# Side-chain changes at an antibody interface with an SRPBCC domain

The site on this SRPBCC domain-containing protein from Thalassotalea posed a mixed chemical problem. Its strands and loops placed aliphatic side chains among polar and acidic ones, so a binder had to cover hydrophobic surface while satisfying nearby hydrogen-bonding groups. All structures and outcomes described here were computed and remain unverified by experiment.

Target sequence: MEQSFTSSFCIAAKPASIYSALTLDICKWWTENATCACKIGDLLSVHFENNTHWVMTVAEATPCHSLVWHVTEAFHDLTSLAQKDEWLGTNIIWQLEEQKNATKVTVTHNGLVPSLYCYQVCQSGWQHYLASLQAYLESGQGNPYH

Starting antibody Fv: VH: EVQLVESGGGLVQPGKSLKLSCEASGFDFSKYLMHWVRQAPGRGLESVAYIRSGGIRTKYADAVKGRFTVSRDNAKNLLFLQMNILKSEDTAMYYCARDQPGFGYWGQGTMVTVSS VL: DIQMTQSPSSLPASLGDRVTINCQASQDIYALLNWYQQKPGKAPKLLIYYAKRLADGVPSRFSGSGSGRDSSFTISSLESEDIGSYYCQQDFNLPFTFGPGTKLEIK

Computed backbone of the complex, before any changes:
């Protein structure tokens, strides 16, 4: 079995602040053209250049502890991709674990595996925007897509 | 309205082949992951095969790997299951199902009986 | 593959009873769990997805709970139309495996 993308890092912020960034402030760290959601069954969306976009449904939400997004619409508008919808049906799992002076954030993109055409591009994208999330929470200024 | 209609079932001898079809209507078929699920008489549900919306990525249950092939024609709204080297344990009602959220839409099934 | 179990396998109950069916996965499935009802001779019908969310048109007497490996399905007050077989299914990892089913009967 191939392993799904996962990243784990500490942010100097309380779990509540991180949870807020994931449910209310997506436009501050991921993309300025976004909608947010926090309630099971609600939709959030992120849009990038051209027609690139993803829509997620909140599958699980435990405030300040965990959040699961189920990808229900996907279009990755890159000519180099033989398949442009590979996020469809995948899950993005956020887990927050409070530590003494920080919160450990683990994100797992279940179904984003190395054999996907989009893996390299999406791995790089996650690395960039997770750094943006940390910057937003620690300094007040993220680096979202404009 | 969303509709899924399976066809191609029947009686077949062990070792032979059969091709099932599922015709989809009432939605944009090309945007959805599709599944084949089977149910042996008096038994439970078993996932058989899945295919991504683009038609390239597939996954199979261990019991059918190397014998069954799932495919789709997005221009014609058709999902297929090619079943080769059929065995008596493949006898079941075969359903196609649309993914997301969960399997909300199912066909009524097509019966495959593998008997000598 | 993720193994799914259900208990009980057969459940006799009286009209008006509160009925609970349990489902367990062989690994964490993060609330990515569905429940289906199947009546004899019919295709399964989705009742619950995301462990807790009722599908459209499903009566509120049905409910689900669970996270991690363990989930449950409850009918708050059994009605005659609820007779049939019930299946859980994980949709965390392919193949999306089903539990073995629970046959709900009027005693």
């Amino acid at each position: 079995m191939e392993q799904s993308f996962t990243s784990s890092f500490c942010i100097a912020a309380k779990p509540a602040s991180i949870y807020s960034a994931l449910t209310l402030d997506i436009c501050k760290w991921w993309t300025e053209n976004a909608t947010c959601a926090c309630k099971i069954g609600d939709l959030l969306s992120v849009h990038f250049e051209n027609n690139t976009h993803w829509v997620m449904t909140v599958a699980e939400a435990t405030p300040c502890h965990s959040l699961v997004w189920h990808v229900t619409e996907a279009f990755h508008d890159l000519t180099s991709l033989a398949q442009k919808d590979e996020w469809l049906g995948t899950n993005i799992i956020w887990q927050l674990e409070e530590q003494k002076n920080a919160t450990k954030v683990t994100v797992t993109h279940n179904g984003l595996v190395p054999s996907l055409y989009c893996y390299q591009v999406c791995q790089s994208g996650w690395q960039h925007y997770l750094a943006s999330l940390q910057a937003y929470l620690e300094s007040g200024q993220g680096n979202p897509y404009h | 309205e969303v509709q899924l209609v399976e066809s191609g079932g029947g009686l077949v001898q062990p070792g032979k082949s059969l091709k099932l079809s599922c015709e989809a209507s009432g939605f944009d078929f090309s945007k959805y992951l599709m599944h084949w699920v089977r149910q042996a008489p008096g038994r439970g549900l078993e996932s058989v095969a899945y295919i991504r919306s683009g038609g390239i990525r597939t996954k199979y249950a261990d019991a059918v790997k190397g014998r069954f092939t799932v495919s789709r024609d997005n221009a014609k709204n058709l999902l297929f299951l090619q079943m080769n080297i059929l065995k008596s344990e493949d006898t079941a009602m075969y359903y196609c199902a649309r993914d997301q959220p969960g399997f909300g839409y199912w066909g009524q099934g097509t019966m495959v009986t593998v008997s000598s | 593959d993720i193994q799914m179990t259900q208990s009980p396998s057969s459940l006799p109950a009286s009209l008006g009873d509160r009925v609970t069916i349990n489902c367990q996965a062989s690994q964490d499935i993060y609330a990515l769990l569905n429940w289906y009802q199947q009546k004899p001779g019919k295709a399964p019908k989705l009742l619950i997805y995301y462990a807790k969310r009722l599908a459209d048109g499903v009566p509120s007497r049905f409910s689900g709970s669970g996270s991690g490996r363990d989930s449950s399905f409850t009918i708050s007050s059994l009605e005659s139309e609820d007779i049939g077989s019930y299946y859980c299914q994980q949709d965390f990892n392919l193949p999306f495996t089903f539990g073995p089913g629970t046959k709900l009967e009027i005693k």

Binder residues are labelled heavy or light; all others belong to the target. Numbering is sequential along each chain. Each variant was made from, and compared with, the running best, initially the starting Fv.

## Heavy I56→Y and light N93→G

Heavy I56→Y with light N93→G was predicted to be strongly affinity-reducing. The isoleucine, in CDR-H2, had rested against Q83, and the asparagine, in CDR-L3, had hydrogen-bonded to N110. The variant could not be placed reliably, and either the added bulk or the lost amide may have been responsible.

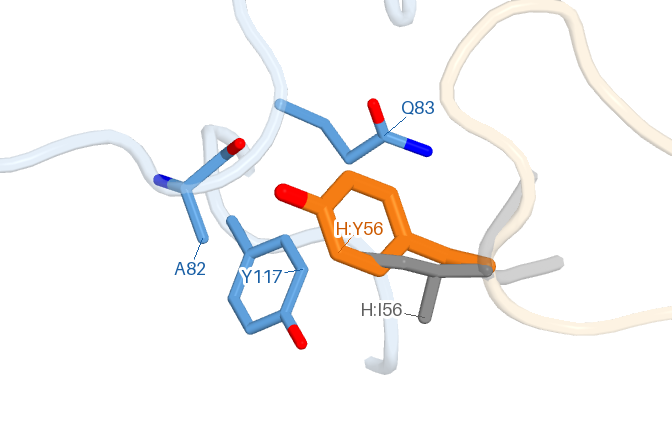
Heavy I56→Y overlaid on the earlier pose, with the old side chain gray, the new one orange, and target A82, Q83 and Y117 blue. Only one of the repeated predictions is pictured each time, with dashes for its possible hydrogen bonds; the discussion ignores those that don't recur across predictions.

## Light A31→R

With light A31→R, the binder was a weaker predicted hit than the running best. This CDR-L1 alanine had lain against E60. Arginine might have paired with that acid, but no dependable binding geometry emerged, perhaps because there was room only for a small residue.

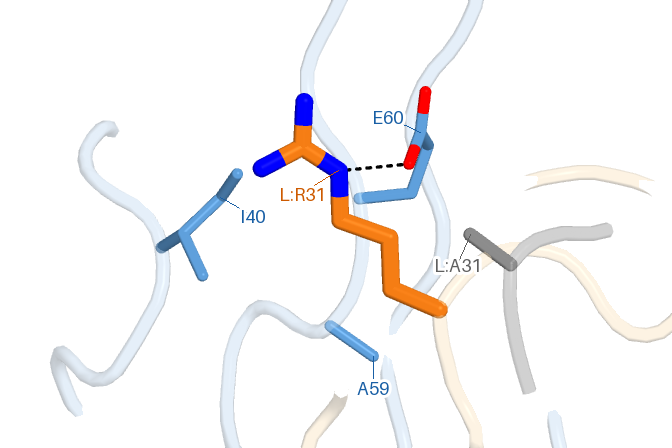
Light A31→R beside target I40, A59 and E60.

## Heavy L33→T and R52→G

Carrying heavy L33→T and R52→G, the binder was expected to attach much less firmly. The CDR-H1 leucine had met L88, while the CDR-H2 arginine had hydrogen-bonded to the backbone of E86 and L88. The new arrangement was uncertain, and the costs of the two changes could not be separated.

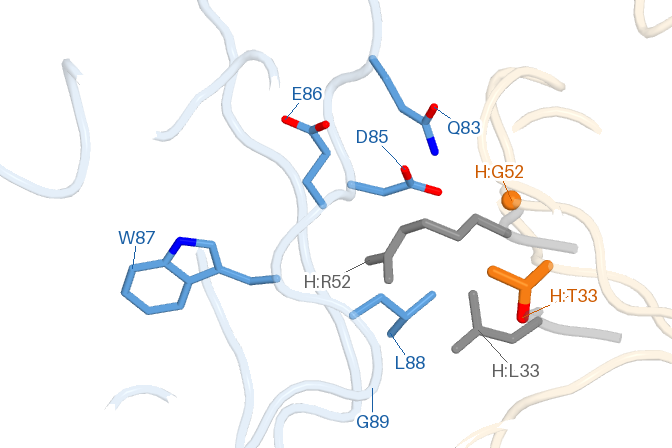
Heavy L33→T and R52→G near target D85, E86 and L88.

## Heavy R52→S, S53→G and I56→V

Heavy R52→S, S53→G and I56→V together reduced modelled target engagement. These changes shortened the CDR-H2 side chains that had reached the loop backbone, D85 and Q83, respectively. They plausibly loosened the hold on that loop, although no trustworthy complex was available to show it.

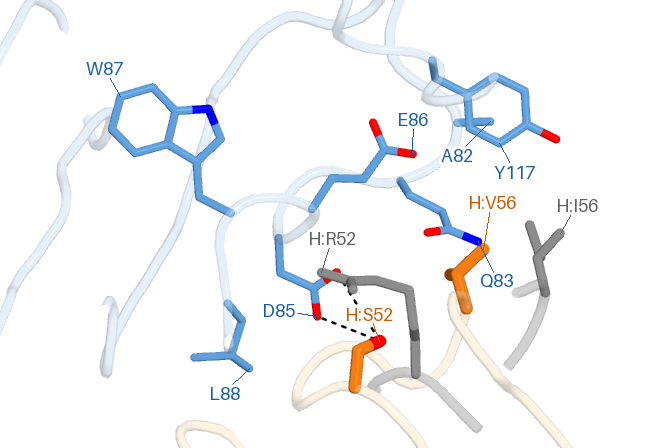
Heavy R52→S and I56→V with target Q83, E86, L88 and Y117.

## Heavy R52→G and Q100→L

For heavy R52→G with Q100→L, the prediction was a large loss of binding. Glycine removed the arginine's hydrogen-bond donors, and leucine replaced a CDR-H3 glutamine that had leaned on T72. The variant's placement was unresolved, and neither change could be blamed alone.

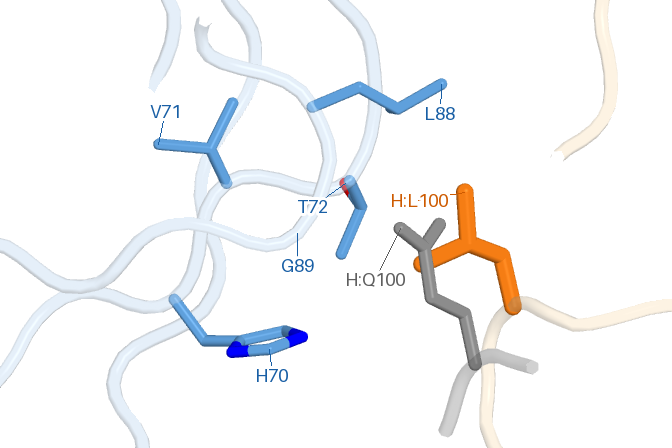
Heavy Q100→L near target H70, T72 and L88.

## Heavy R52→K

Heavy R52→K was computed to be strongly affinity-reducing, and it yielded no reliable complex. Lysine kept the charge but lacked the branched guanidinium group, which suits bonding to backbone carbonyls. Positive charge alone therefore seemed insufficient here.

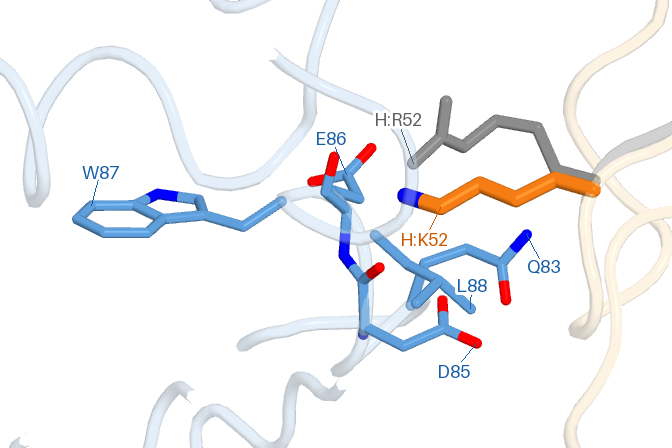
Heavy R52→K overlaid on the earlier pose, beside target D85, E86 and L88.

## Light R53→L

Light R53→L gave a far stronger predicted hit than the running best. The CDR-L2 arginine had hydrogen-bonded to the I40 backbone and touched G41, whereas leucine settled against I40. A hydrophobic contact probably served this spot better than a charged group, which is costly to strip of water. Although heavy R57 lost its contact with Y117, the variant became the running best.

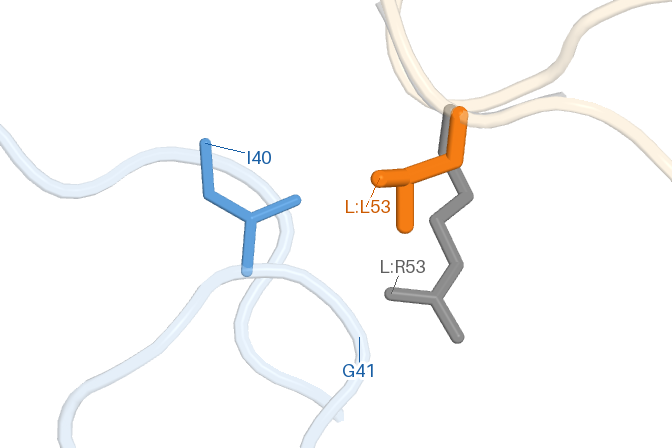
Light R53→L beside target I40 and G41.

## Heavy R57→K and light L32→V

With heavy R57→K and light L32→V, much looser attachment was expected. The CDR-H2 arginine had formed a salt bridge with E86, bonded to the S115 backbone and touched L116; the CDR-L1 leucine had contacted N91. Both replacements preserved chemical class, suggesting that reach or shape mattered at one or both positions, but the new contacts could not be established.

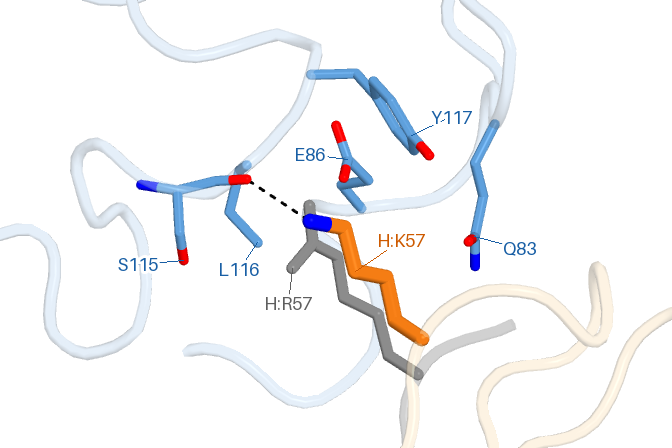
Heavy R57→K near target E86, S115 and L116.

## Heavy S53→E

Heavy S53→E sharply reduced modelled engagement. Serine had hydrogen-bonded to D85, whereas glutamate pressed a negative charge against that aspartate. Repulsion was the likely cause, and heavy I56 also lost contact with Q83.

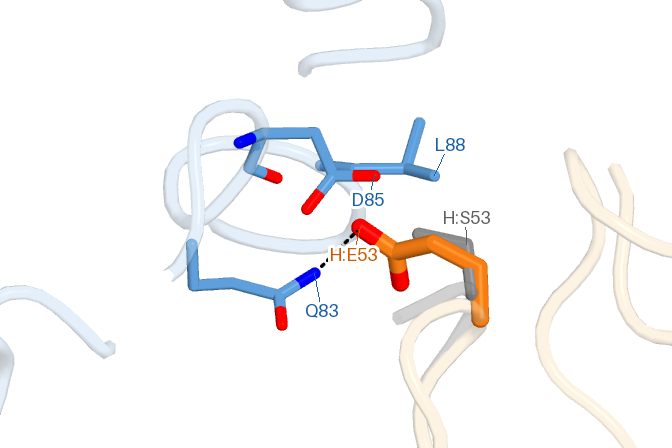
Heavy S53→E with target Q83, D85 and L88.

## Heavy Q100→L, heavy P101→R and light Y30→F

The prediction for heavy Q100→L, heavy P101→R and light Y30→F was greatly enhanced binding. In CDR-H3, the glutamine had by now only grazed H70, and the proline had no lasting contact. Leucine rested on T72, while arginine hydrogen-bonded to T57 and lay against both threonines. In CDR-L1, phenylalanine retained the tyrosine's contact with I93.

Elsewhere, light Y50 gained contact with V58, and light F92 lost a backbone hydrogen bond to N110. Fuller coverage of the strands may explain the gain, though no single change could be credited. All three were carried forward.

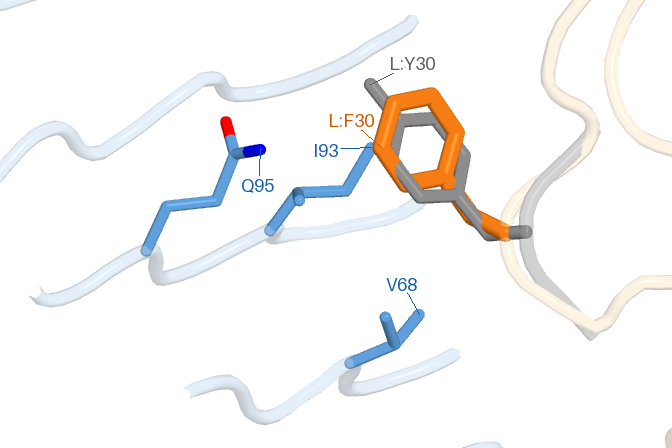
Light Y30→F beside target V68, I93 and Q95.

## Heavy R101→L

Heavy R101→L was predicted to be affinity-reducing. Leucine merely brushed H70 and T72, giving up the arginine's packing and its hydrogen bond to T57. A long side chain with a polar tip appeared better suited to these threonines.

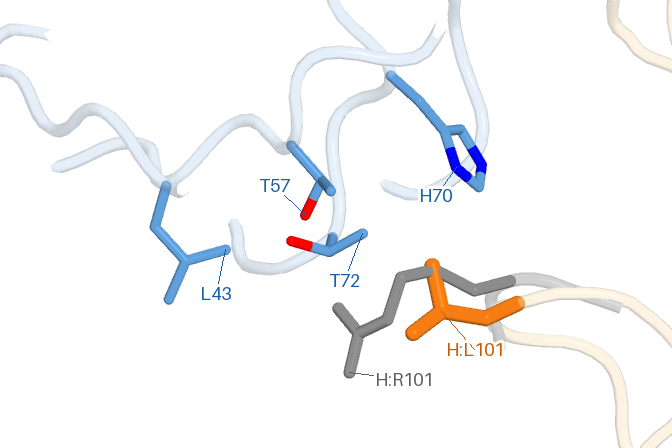
Heavy R101→L near target T57, H70 and T72.

## Heavy G54→A and light F92→L

Heavy G54→A with light F92→L gave a predicted hit comparable to the running best. In CDR-H2, alanine made fuller contact with Q83 than glycine had; in CDR-L3, leucine kept the phenylalanine's contact with N110 but lost I93. The effects may have cancelled or both been small, and neither change was kept.

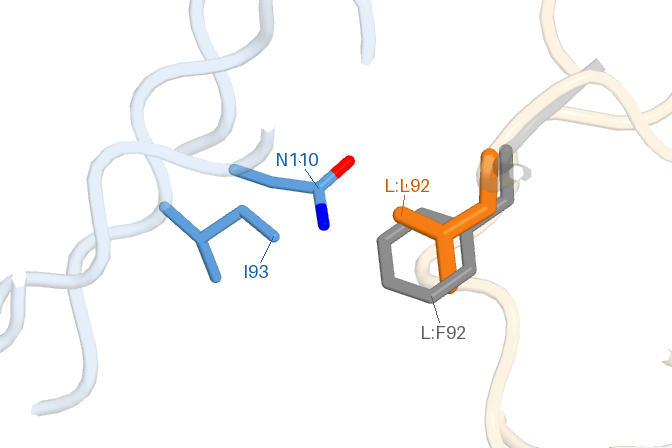
Light F92→L beside target I93 and N110.

## Light F92→L and L94→K

Carrying light F92→L and L94→K, the binder was expected to attach about as firmly as the running best. Light L92 again lost I93, while lysine reached the G89 backbone with a hydrogen bond from a previously unengaged CDR-L3 position. Heavy L100 shifted from T72 to L88, heavy R101 exchanged packing against T57 for a hydrogen bond to T72, and light L32 gained V68. This rearrangement brought no evident net benefit and was not retained.

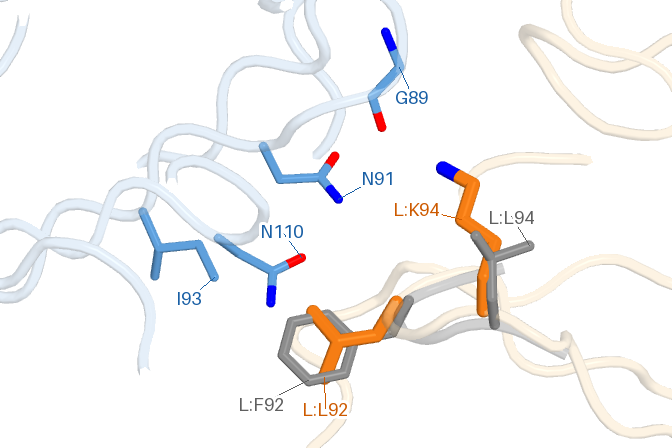
Light F92→L and L94→K with target G89, N91, I93 and N110.

## Heavy G54→R and light L32→Q

Modelled engagement fell steeply with heavy G54→R and light L32→Q. A bulky cation replaced the glycine near Q83, and a polar amide replaced the leucine against N91. Crowding or poorer packing was possible, but the complex was too uncertain to tell.

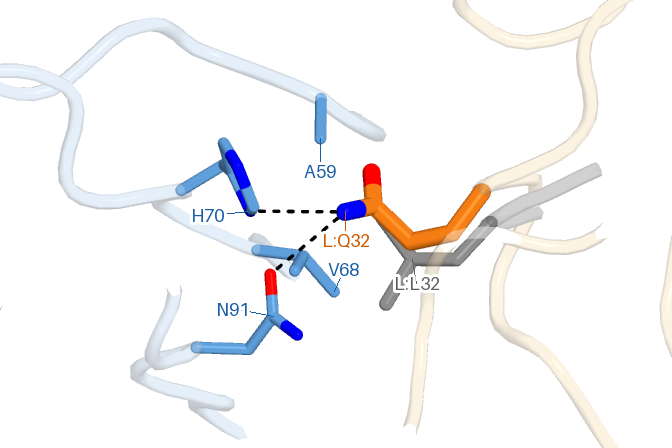
Light L32→Q near target A59, V68, H70 and N91.

## Heavy L33→T and light Y50→F

For heavy L33→T with light Y50→F, the prediction was much weaker binding. Threonine lost the leucine's contact with L88. Phenylalanine still covered T57, A59 and H70, but lost V58 and, lacking a hydroxyl, the hydrogen bond to H70.

Heavy R52 also lost its bonds to the D85 and L88 backbone, and heavy R101 its bond to T57. New contacts from heavy I56 to Y117 and light F92 to N110 apparently did not compensate. Either change could have driven the decline.

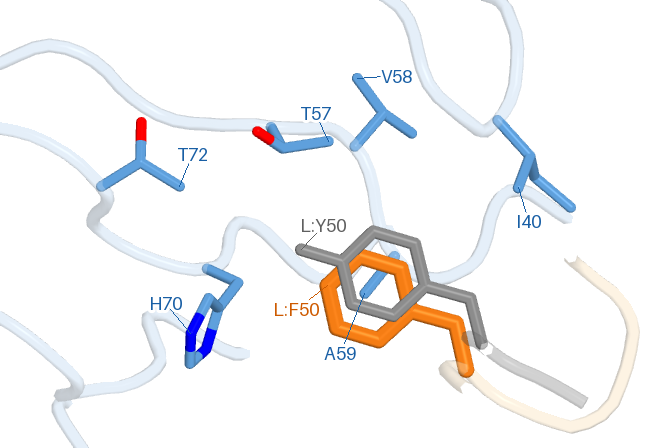
Light Y50→F beside target T57, V58, A59 and H70.

## Heavy R52→N and S53→T

Heavy R52→N with S53→T was computed to be affinity-enhancing. The arginine had bonded to the backbone of D85 and L88 and leaned on E86; asparagine hydrogen-bonded to Q83 instead. Threonine preserved the serine's bond to D85 and added one to Q83, while heavy I56 gained contact with Y117. Earlier variants lacking this arginine had all fared worse, so the new network around Q83 plausibly supplied compensation that they lacked. The pair was kept, its separate contributions unknown.

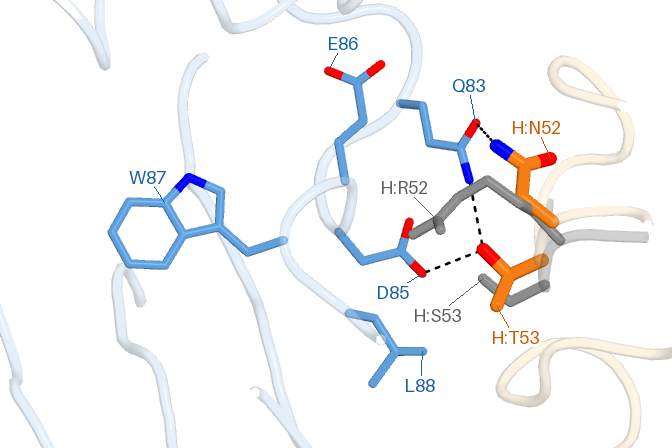
Heavy R52→N and S53→T with target Q83, D85, E86 and L88.

## The final design and the preferences of the site

The best design overall combined heavy R52→N, S53→T, Q100→L and P101→R with light Y30→F and R53→L. It was predicted to bind far better than the starting Fv, and its interface was modelled with confidence.

Final sequence: VH: EVQLVESGGGLVQPGKSLKLSCEASGFDFSKYLMHWVRQAPGRGLESVAYINTGGIRTKYADAVKGRFTVSRDNAKNLLFLQMNILKSEDTAMYYCARDLRGFGYWGQGTMVTVSS VL: DIQMTQSPSSLPASLGDRVTINCQASQDIFALLNWYQQKPGKAPKLLIYYAKLLADGVPSRFSGSGSGRDSSFTISSLESEDIGSYYCQQDFNLPFTFGPGTKLEIK

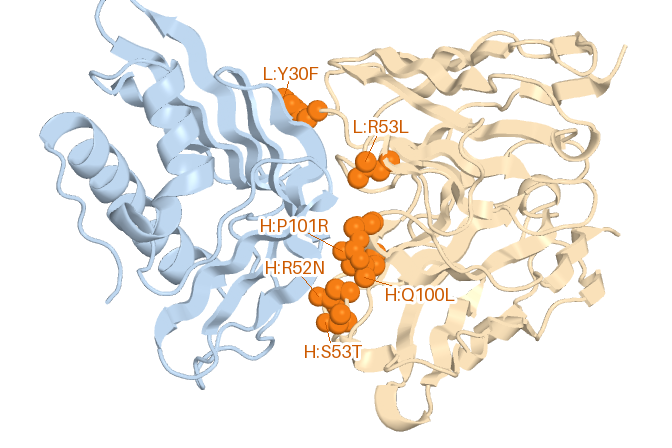
The final complex, with the target pale blue, the binder pale orange and side chains that differ from the start as orange spheres.

The predictions favored hydrophobic partners for the target's aliphatic residues. The clearest case was light L53 against I40, echoed by heavy L33 against L88 and light F30 and F92 against I93, although variants with leucine at light 92 fared about as well. Across the polar strands, they favored a long hydrogen-bond donor at heavy 101 for T57. The final model also placed heavy L100 on T72 and light L32 on N91, with hydrogen bonds from light Y50 to H70 and light N93 to N110; these positions were changed only in combinations.

At the loops, the predictions favored compact, neutral hydrogen-bonding residues at heavy 52 and 53 together, facing Q83 and D85, while heavy I56 and R57 covered S115 to Y117. They disfavored an acid beside D85, arginine at light 31, leucine at heavy 101, and removal of heavy R52 without replacement hydrogen bonds to the loop it faced.